A binder for this site on a SEL1-like repeat protein from Alphaproteobacteria has to cover a largely helical surface where nonpolar side chains lie among acidic and basic ones, burying the former without stranding the charges. All structures and binding effects described here came from a structure prediction model and its assessment of the interface, not from measurement.

Target sequence: MGCVDKELEAFVFERLSAARQGQKTALYDLGLLYSAGQGVEKNNIEAYKFFNLAARRGLKRAKVDLHDVSKIMKGTEIKEAKQKCKDWLHL

Starting binder, an 86-residue minibinder: QDIVDLIDELIFIIRIIKRLKKRVARLQGGSVSDDDDDDDDDDDAEELNSSGSMSVSLLMKLMAKFEEQASTLIEEIIKKIKKKKQ

Co-folded model of the target and the binder:
């Protein structure tokens, strides 16, 4: 219960580090974690961002998940997520 | 609360669960049947497994969380359908 949540939170932290190094699998895993709210608060904007970044790195399944999450998001949320991708890439 | 939005979210979760099952199967040394052809077959699956991103234990915990969310969505959809029928 609480121990499981702490394990997932530690995993999210490690995935963020790997994603900054450009690992496409870490980007995709973050998309999954944010979409489910596991280890982090559920956030479709972050999920879209990380799926998009993973898809840009060539993960085909991230393109499918990107499309699916976009269907449950508002246009303003998608615009915000795209800006966050741009910010991520310029760091 | 639109039933269509709930169905779209459920489809999203079901697809994720299916892909997580494939990741677990590949990590456990199995051949994965590609009966729906929705992604990868090759570089994606191999990269996800070989990078060591999620352990089998964490993947199963994540799948269980998604399955819980799917069950909740299914109950909510059924409830809304019953309200429409009165």
């Amino acid at each position: 219960m609480g121990c499981v949540d702490k394990e997932l939170e530690a995993f999210v932290f490690e995935r963020l580090s790997a994603a900054r190094q450009g690992q496409k699998t870490a980007l995709y895993d973050l998309g999954l974690l944010y979409s489910a709210g596991q280890g982090v608060e559920k956030n479709n904007i972050e999920a879209y961002k990380f799926f998009n970044l993973a898809a840009r790195r060539g993960l085909k399944r991230a393109k499918v998940d990107l499309h699916d999450v976009s269907k449950i998001m508002k246009g303003t949320e998608i615009k915000e997520a795209k800006q966050k991708c741009k910010d991520w890439l310029h760091l | 609360q639109d039933i269509v939005d709930l169905i779209d979210e459920l489809i999203f979760i079901i697809r994720i669960i299916k892909r997580l099952k494939k990741r677990v199967a590949r990590l456990q040394g199995g051949s994965v049947s590609d009966d729906d052809d929705d992604d990868d077959d090759d570089d994606d699956a191999e990269e996800l497994n070989s990078s060591g991103s999620m352990s089998v234990s964490l993947l199963m915990k994540l799948m269980a969380k998604f399955e819980e969310q799917a069950s909740t969505l299914i109950e909510e959809i059924i409830k809304k359908i019953k309200k429409k029928k009165q």

The first design combined Phe12Ile and Leu20Met in binder helix 1. Phe12 lay against target Ser35, Phe51, Asp65, Asp68 and Val69, while Leu20 grazed target Leu32. The pair ranked worse than the start. The binder shifted, Ile12 retained only target Ser35, and Met20 had no lasting contact. Isoleucine was probably too short to replace the ring.

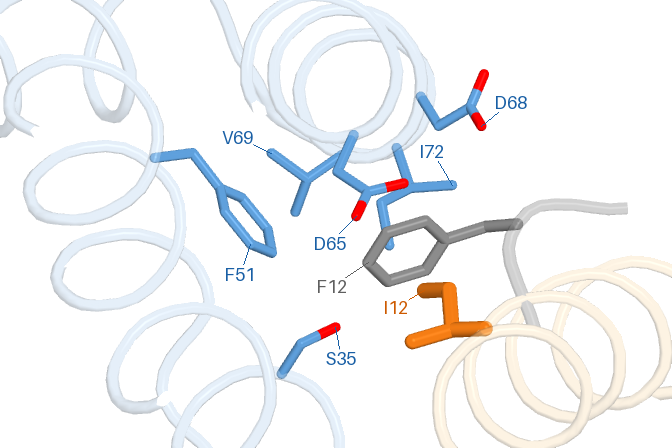
Phe12Ile is shown with target Ser35, Phe51 and Val69 (old side chain gray, new orange, target blue). Dashes in these pictures mark polar contacts in a single prediction; only those that persist from model to model count as bonds in the text.

Phe12Ile was next joined by Leu48Phe in helix 2 and Leu62Met in helix 3. Leu48 had touched target Thr25 and Arg61, and Leu62 target Leu32 and Gln38. Predicted binding was reduced. In a shifted pose, Met62 reached target Phe11, Leu32 and Leu33, but Ile12 and Phe48 lacked steady partners, again casting suspicion on the shared isoleucine.

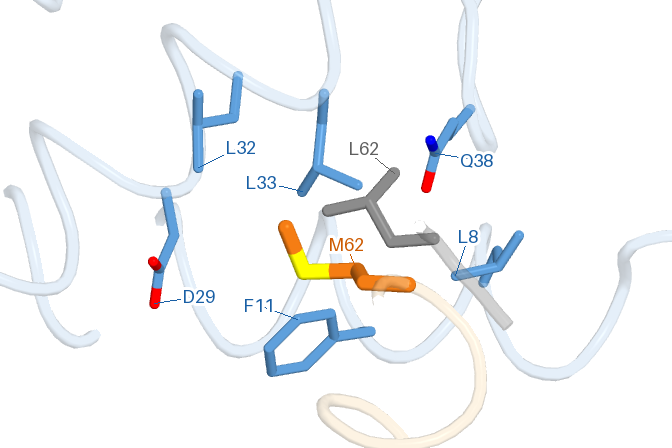
Leu62Met is shown with target Phe11, Leu32, Leu33 and Gln38.

Ser50Ala and Ser51Pro altered a binder loop, where Ser51 hydrogen-bonded to target Thr25 and Ser50 had no steady partner. The calculation favored this design, which became the current lead. Neither new residue held a contact, but the backbone of binder Gly52 gained a hydrogen bond to target Arg15. Proline may have helped by restricting the loop's shape.

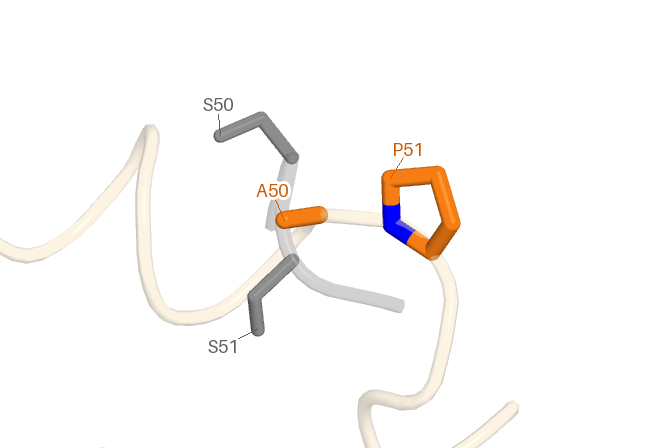
Ser50Ala and Ser51Pro are shown with the old binder overlaid on the new pose.

In helix 3, Lys65Arg and Phe66Tyr replaced residues that both touched target Ala36, along with target Gln38 and Ser35, respectively. Predicted binding was essentially unchanged. Arg65 hydrogen-bonded to the target Ala36 backbone, and Tyr66 to target Ser35 and the Leu32 backbone. Contacts lost elsewhere with target Gln38 may have offset these gains.

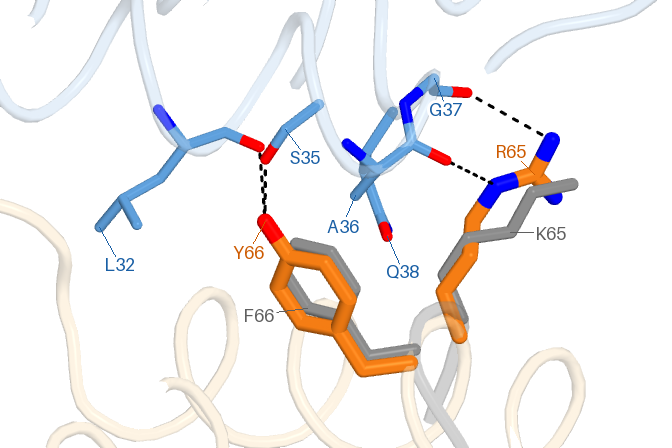
Lys65Arg and Phe66Tyr appear beside target Leu32, Ser35, Ala36 and Gln38.

Leu62Ile and Phe66Leu changed the side chains covering target Leu32, Gln38, Ser35 and Ala36. The pair was predicted to be neutral. Ile62 met target Leu33 and Gln38, and Leu66 kept target Ala36, suggesting that this patch accepted several nonpolar shapes.

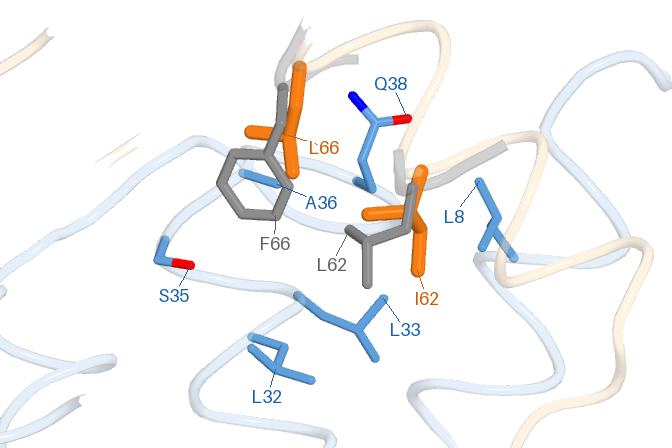
Leu62Ile and Phe66Leu appear beside target Leu32, Leu33, Ala36 and Gln38.

Phe12Met was paired with Gln69Met. In the current lead, Phe12 touched target Ser35, Asp68, Val69 and Ile72, and Gln69 in helix 3 hydrogen-bonded to the target Ala36 backbone. The design ranked about the same. Met12 kept target Asp68 and Val69, and Met69 rested on target Ala36. Flexible methionine apparently replaced the ring better than branched isoleucine had.

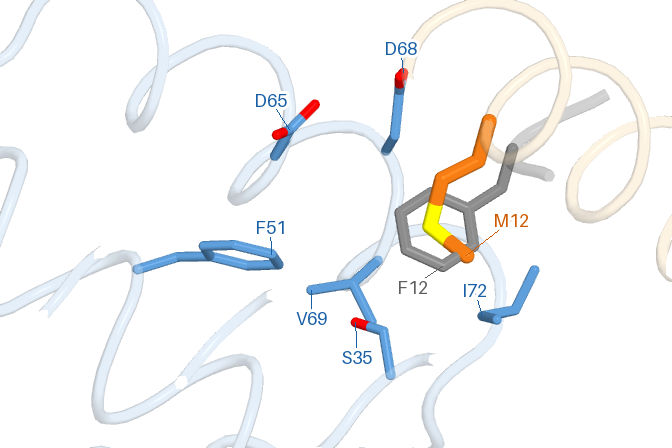
Phe12Met is drawn with target Ser35, Asp68, Val69 and Ile72.

Asp44Asn was combined with Phe66Tyr. Binder loop residue Asp44 had contacted target Leu59, Lys60 and Arg61, partly through hydrogen bonds to their backbone, while Phe66 lay on target Ser35 and Ala36. Predicted binding improved, and both substitutions entered the current lead. Asn44 disengaged, whereas Tyr66 kept target Ala36 and bonded to Ser35 and the Leu32 backbone. Its hydroxyl plausibly suited these polar groups, although the earlier neutral result with tyrosine leaves the credit uncertain.

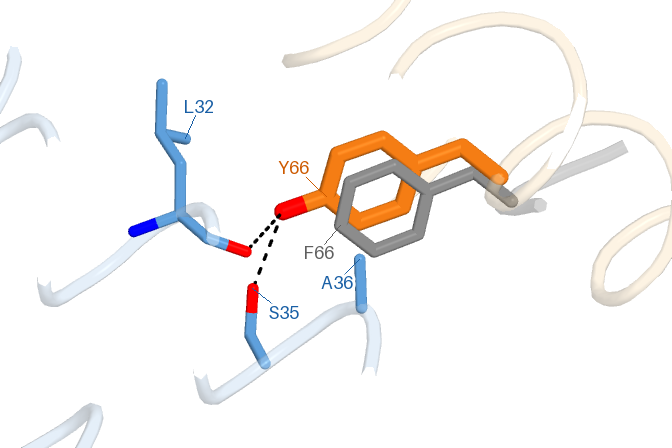
Phe66Tyr is drawn with target Leu32, Ser35 and Ala36.

The next design carried Glu9Leu and Lys61Arg. Glu9 in helix 1 formed a salt bridge with target Lys42 and touched Ile72; Lys61 in helix 3 touched target Val4 and, through its backbone, bonded to Gln38. The calculation disfavored the pair. Leu9 kept only target Ile72, while Arg61 paired with target Asp5 and touched Leu8. Removing an acid near a target lysine may have outweighed the new pairing.

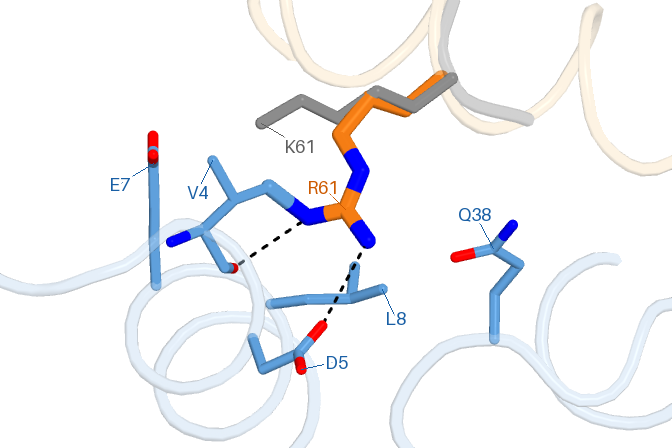
Lys61Arg is shown with target Val4, Asp5, Leu8 and Gln38.

Lys61Phe and Tyr66Phe replaced that same lysine and removed the hydroxyl bonded to target Leu32 and Ser35. The design ranked worse. Phe61 lay against target Val4, Leu8 and Gln38, and Phe66 against target Ser35 and Ala36. The added packing seemingly could not repay the loss of hydrogen bonds and of a positive charge near target acids.

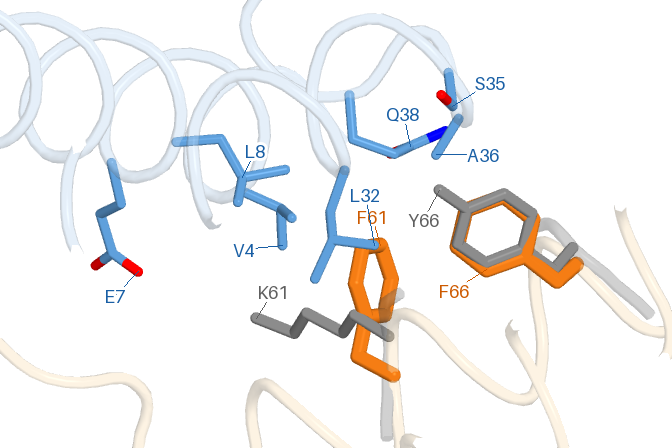
Lys61Phe and Tyr66Phe appear with target Val4, Leu8, Ser35 and Ala36.

Phe12Met returned alongside Lys65Thr. Phe12 had its original five partners, and Lys65 touched target Ala36 and Gln38. Little changed in predicted binding. Met12 again held target Asp68 and Val69, while Thr65 kept both contacts and hydrogen-bonded to target Gln38, suggesting that binder position 65 did not require a charge.

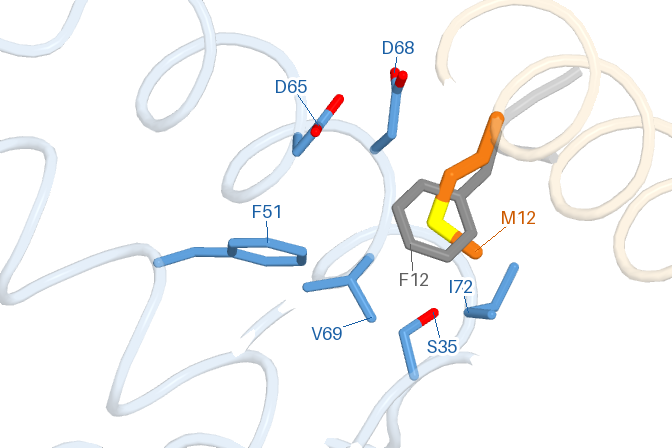
Phe12Met is shown with target Phe51, Asp65, Asp68 and Val69.

Leu20Val and Gly52Val altered two marginal contacts, Leu20 with target Leu32 and loop residue Gly52 with target Phe11 and Arg15. Together they were predicted to be deleterious. Val20 had no steady partner, whereas Val52 pressed against target Glu14 and Arg15 and made a backbone hydrogen bond to the latter. Valine may have strained the loop, and binder Phe12 also lost target Phe51 and Asp65.

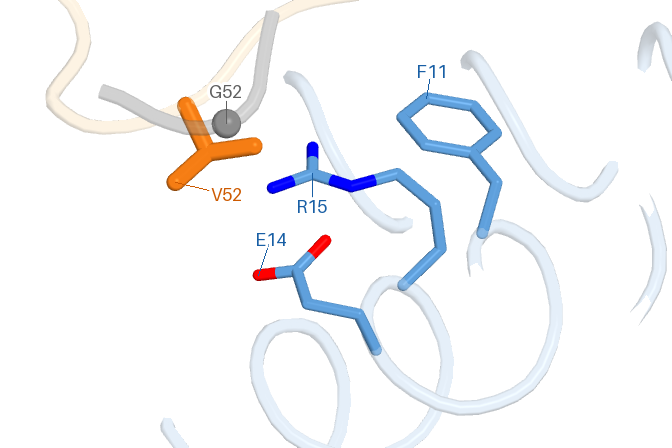
Gly52Val is drawn with target Phe11, Glu14 and Arg15.

Arg19Gln accompanied Leu62Phe. Arg19 in helix 1 touched target Arg61 and formed a salt bridge with Asp65; Leu62 covered target Leu32 and Gln38. Predicted binding fell. Phe62 added target Leu33, but Gln19 kept only target Arg61, making the lost charge pair a likely cause.

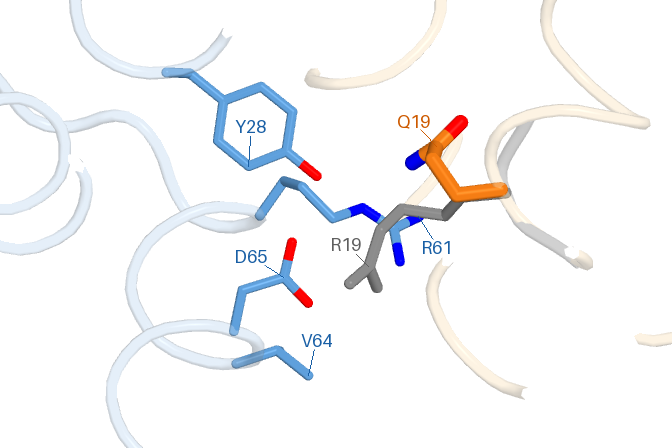
Arg19Gln is drawn with target Tyr28, Arg61, Val64 and Asp65.

Glu46Lys changed a helix 2 residue with no steady partner, and Tyr66Pro replaced the ring at target Leu32, Ser35 and Ala36. This design ranked far worse. Lys46 remained unengaged, Pro66 touched target Ala36 and Gln38 without hydrogen bonds, and the binder shifted. Proline, lacking a backbone amide hydrogen, probably disturbed helix 3.

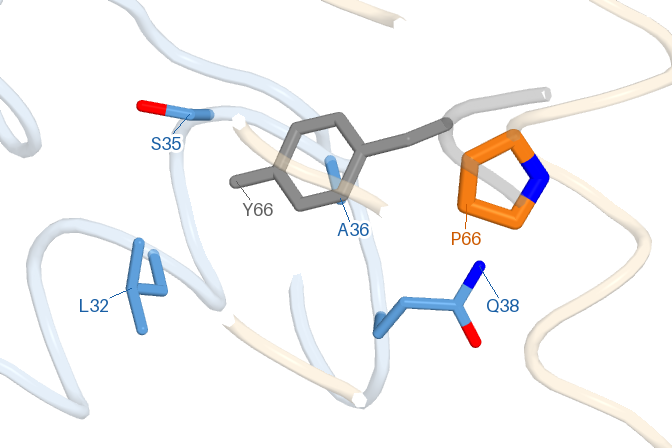
Tyr66Pro appears beside target Leu32, Ser35, Ala36 and Gln38.

Phe12Arg replaced the ring lying against target Phe51 and its neighbors, while Asp39Gln changed a loop residue that brushed target Lys60 and Arg61. The combination was disfavored. Gln39 held no contact; Arg12 hydrogen-bonded to target Ser35 and kept Asp68 and Val69, but lost Phe51 and Asp65. Despite its flanking acids, this pocket appeared to prefer a nonpolar occupant.

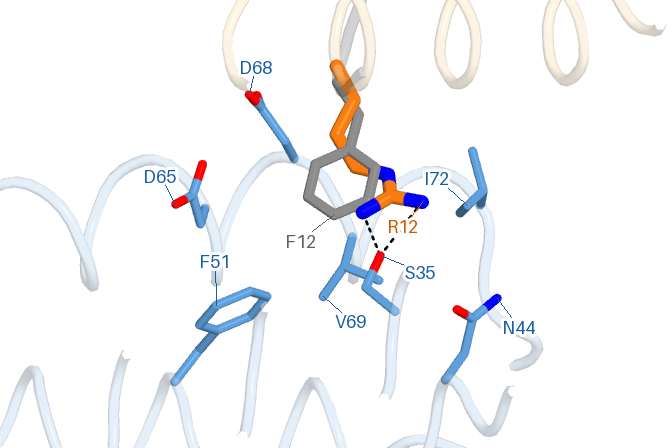
Phe12Arg appears beside target Ser35, Phe51, Asp68 and Val69.

Glu9Arg reversed the charge facing target Lys42, and Leu20Phe enlarged the residue that grazed target Leu32. Predicted binding was greatly reduced. Arg9 kept target Ile72 without the salt bridge, and Phe20 settled on target Leu32 as binder Leu62 lost it. Charge repulsion, crowding or both could have been responsible.

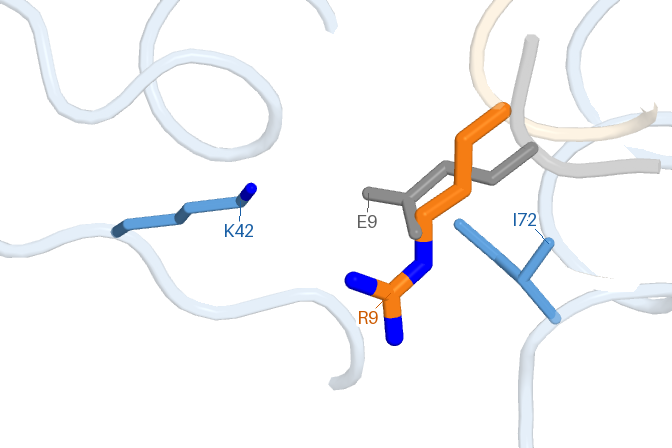
Glu9Arg is shown with target Lys42 and Ile72.

Asp8Ser and Tyr66Leu replaced a helix 1 acid resting on target Lys71 and the tyrosine bonded to target Leu32 and Ser35. The calculation strongly disfavored them. Ser8 only brushed target Ile72, and Leu66 retained just target Ala36. Because leucine had earlier stood in for phenylalanine without evident cost, the missing hydroxyl or acid probably mattered more than the ring.

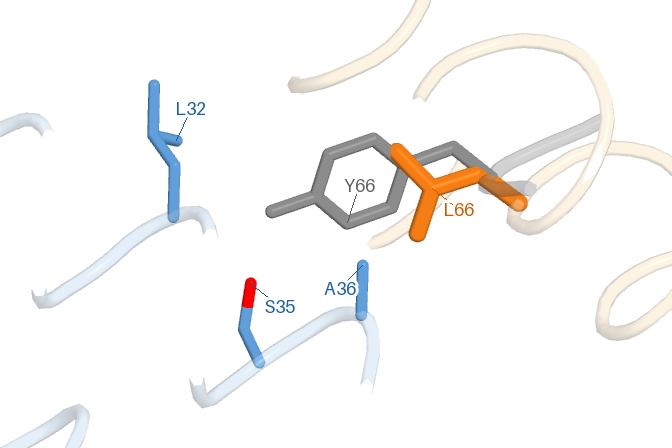
Tyr66Leu is shown with target Leu32, Ser35 and Ala36.

Asp5Glu, Leu58Ile and Gln69Met were introduced together. Binder Asp5 in helix 1 grazed target Ile72, Leu58 in helix 3 touched target Leu8 and Phe11, and Gln69 bonded to the target Ala36 backbone. The design ranked better and became the current lead. Glu5 remained marginal, Ile58 met target Glu7 and Phe11, and Met69 lay on target Ala36. Binder Lys61 gained a salt bridge to target Glu7, while binder Glu9 lost its bridge to target Lys42, which was thus apparently dispensable. Helix 3 may have seated better, but no substitution was isolated.

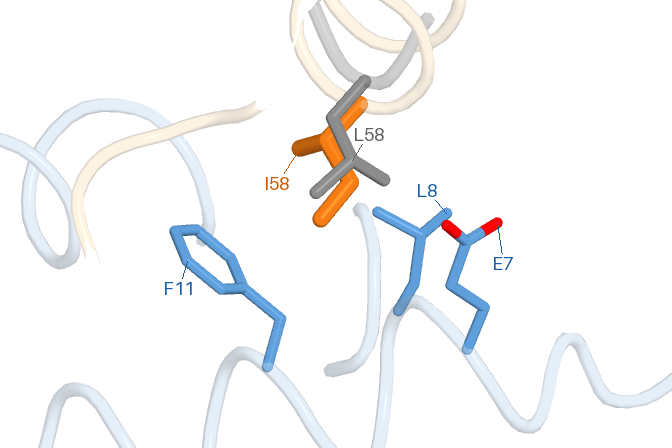
Leu58Ile is drawn with target Glu7, Leu8 and Phe11.

Of the residues changed by Ile7Gln, Glu47Met and Met63Ile, only Glu47 in helix 2 had steady contacts, touching target Thr25 and pairing with Lys24. The set was predicted to be neutral. Met47 lay against target Thr25, Tyr28 and Arg61, perhaps trading a salt bridge for comparable packing, while the other two stayed unengaged.

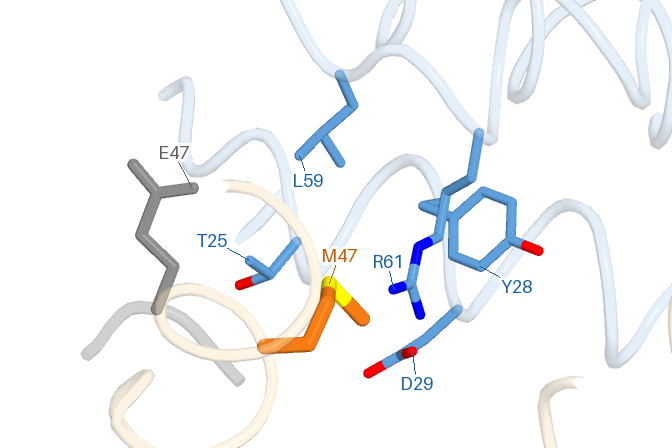
Glu47Met is shown near target Thr25, Tyr28 and Arg61, with the old binder overlaid on the new pose.

Asp8Glu, Ile16Leu and Arg19Trp all fell in helix 1. Asp8 had touched target Lys71, Ile16 target Leu32 and Asp65, and Arg19 target Arg61 and Asp65. The design ranked worse. Glu8 and Leu16 made only glancing contacts, and Trp19 kept target Arg61 and hydrogen-bonded to Tyr28 but could form no salt bridge. Looser packing and the lost charge pair were plausible causes.

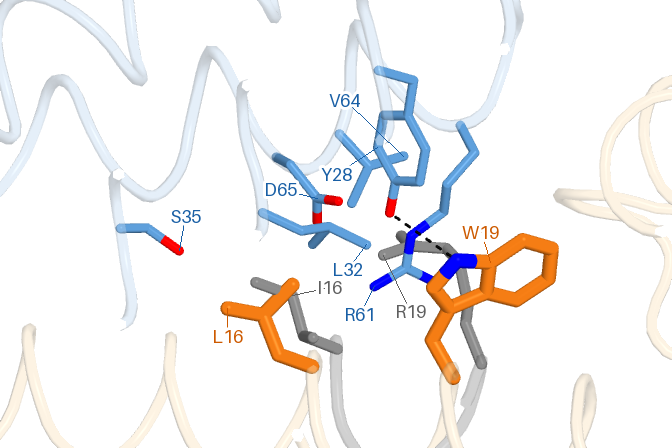
Ile16Leu and Arg19Trp appear with target Tyr28, Leu32, Arg61 and Asp65.

The best design overall carried Asp5Glu, Asp44Asn, Ser50Ala, Ser51Pro, Leu58Ile, Phe66Tyr and Gln69Met. It ranked far better than the start, and its interface was predicted with confidence.

Final binder sequence: QDIVELIDELIFIIRIIKRLKKRVARLQGGSVSDDDDDDDDDDNAEELNAPGSMSVSILMKLMAKYEEMASTLIEEIIKKIKKKKQ

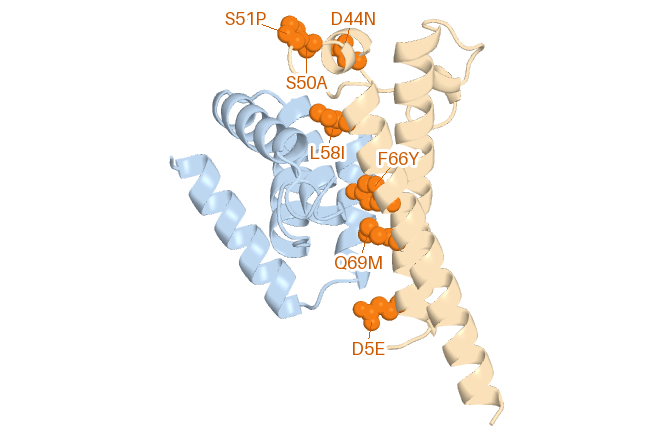
The final complex is shown with the target pale blue, the binder pale orange and the substituted side chains as orange spheres.

The predictions favored a binder that engaged this target mainly through helices 1 and 3, with nonpolar contacts bordered by complementary charges. In helix 1, this meant phenylalanine at position 12 against target Phe51 and Val69, with methionine tolerated, isoleucine at 16 on target Leu32, arginine at 19 facing target Asp65, and acids at 8 and 9 near target lysines. In helix 3, it meant aliphatic residues at 58 and 62 over target Phe11 and Leu32, lysine at 61 beside target Asp5 and Glu7, and tyrosine at 66 bonded to the target Leu32 backbone. Binder positions 65 and 69 were more permissive, and the preferred loop held Ala50, Pro51 and Gly52.

Disfavored designs placed isoleucine or arginine at binder position 12, valine at 52 or proline within helix 3, or replaced Glu9, Arg19, Leu20 or Tyr66. Because substitutions always came in groups, these preferences remain inferences, best supported where a position was varied repeatedly.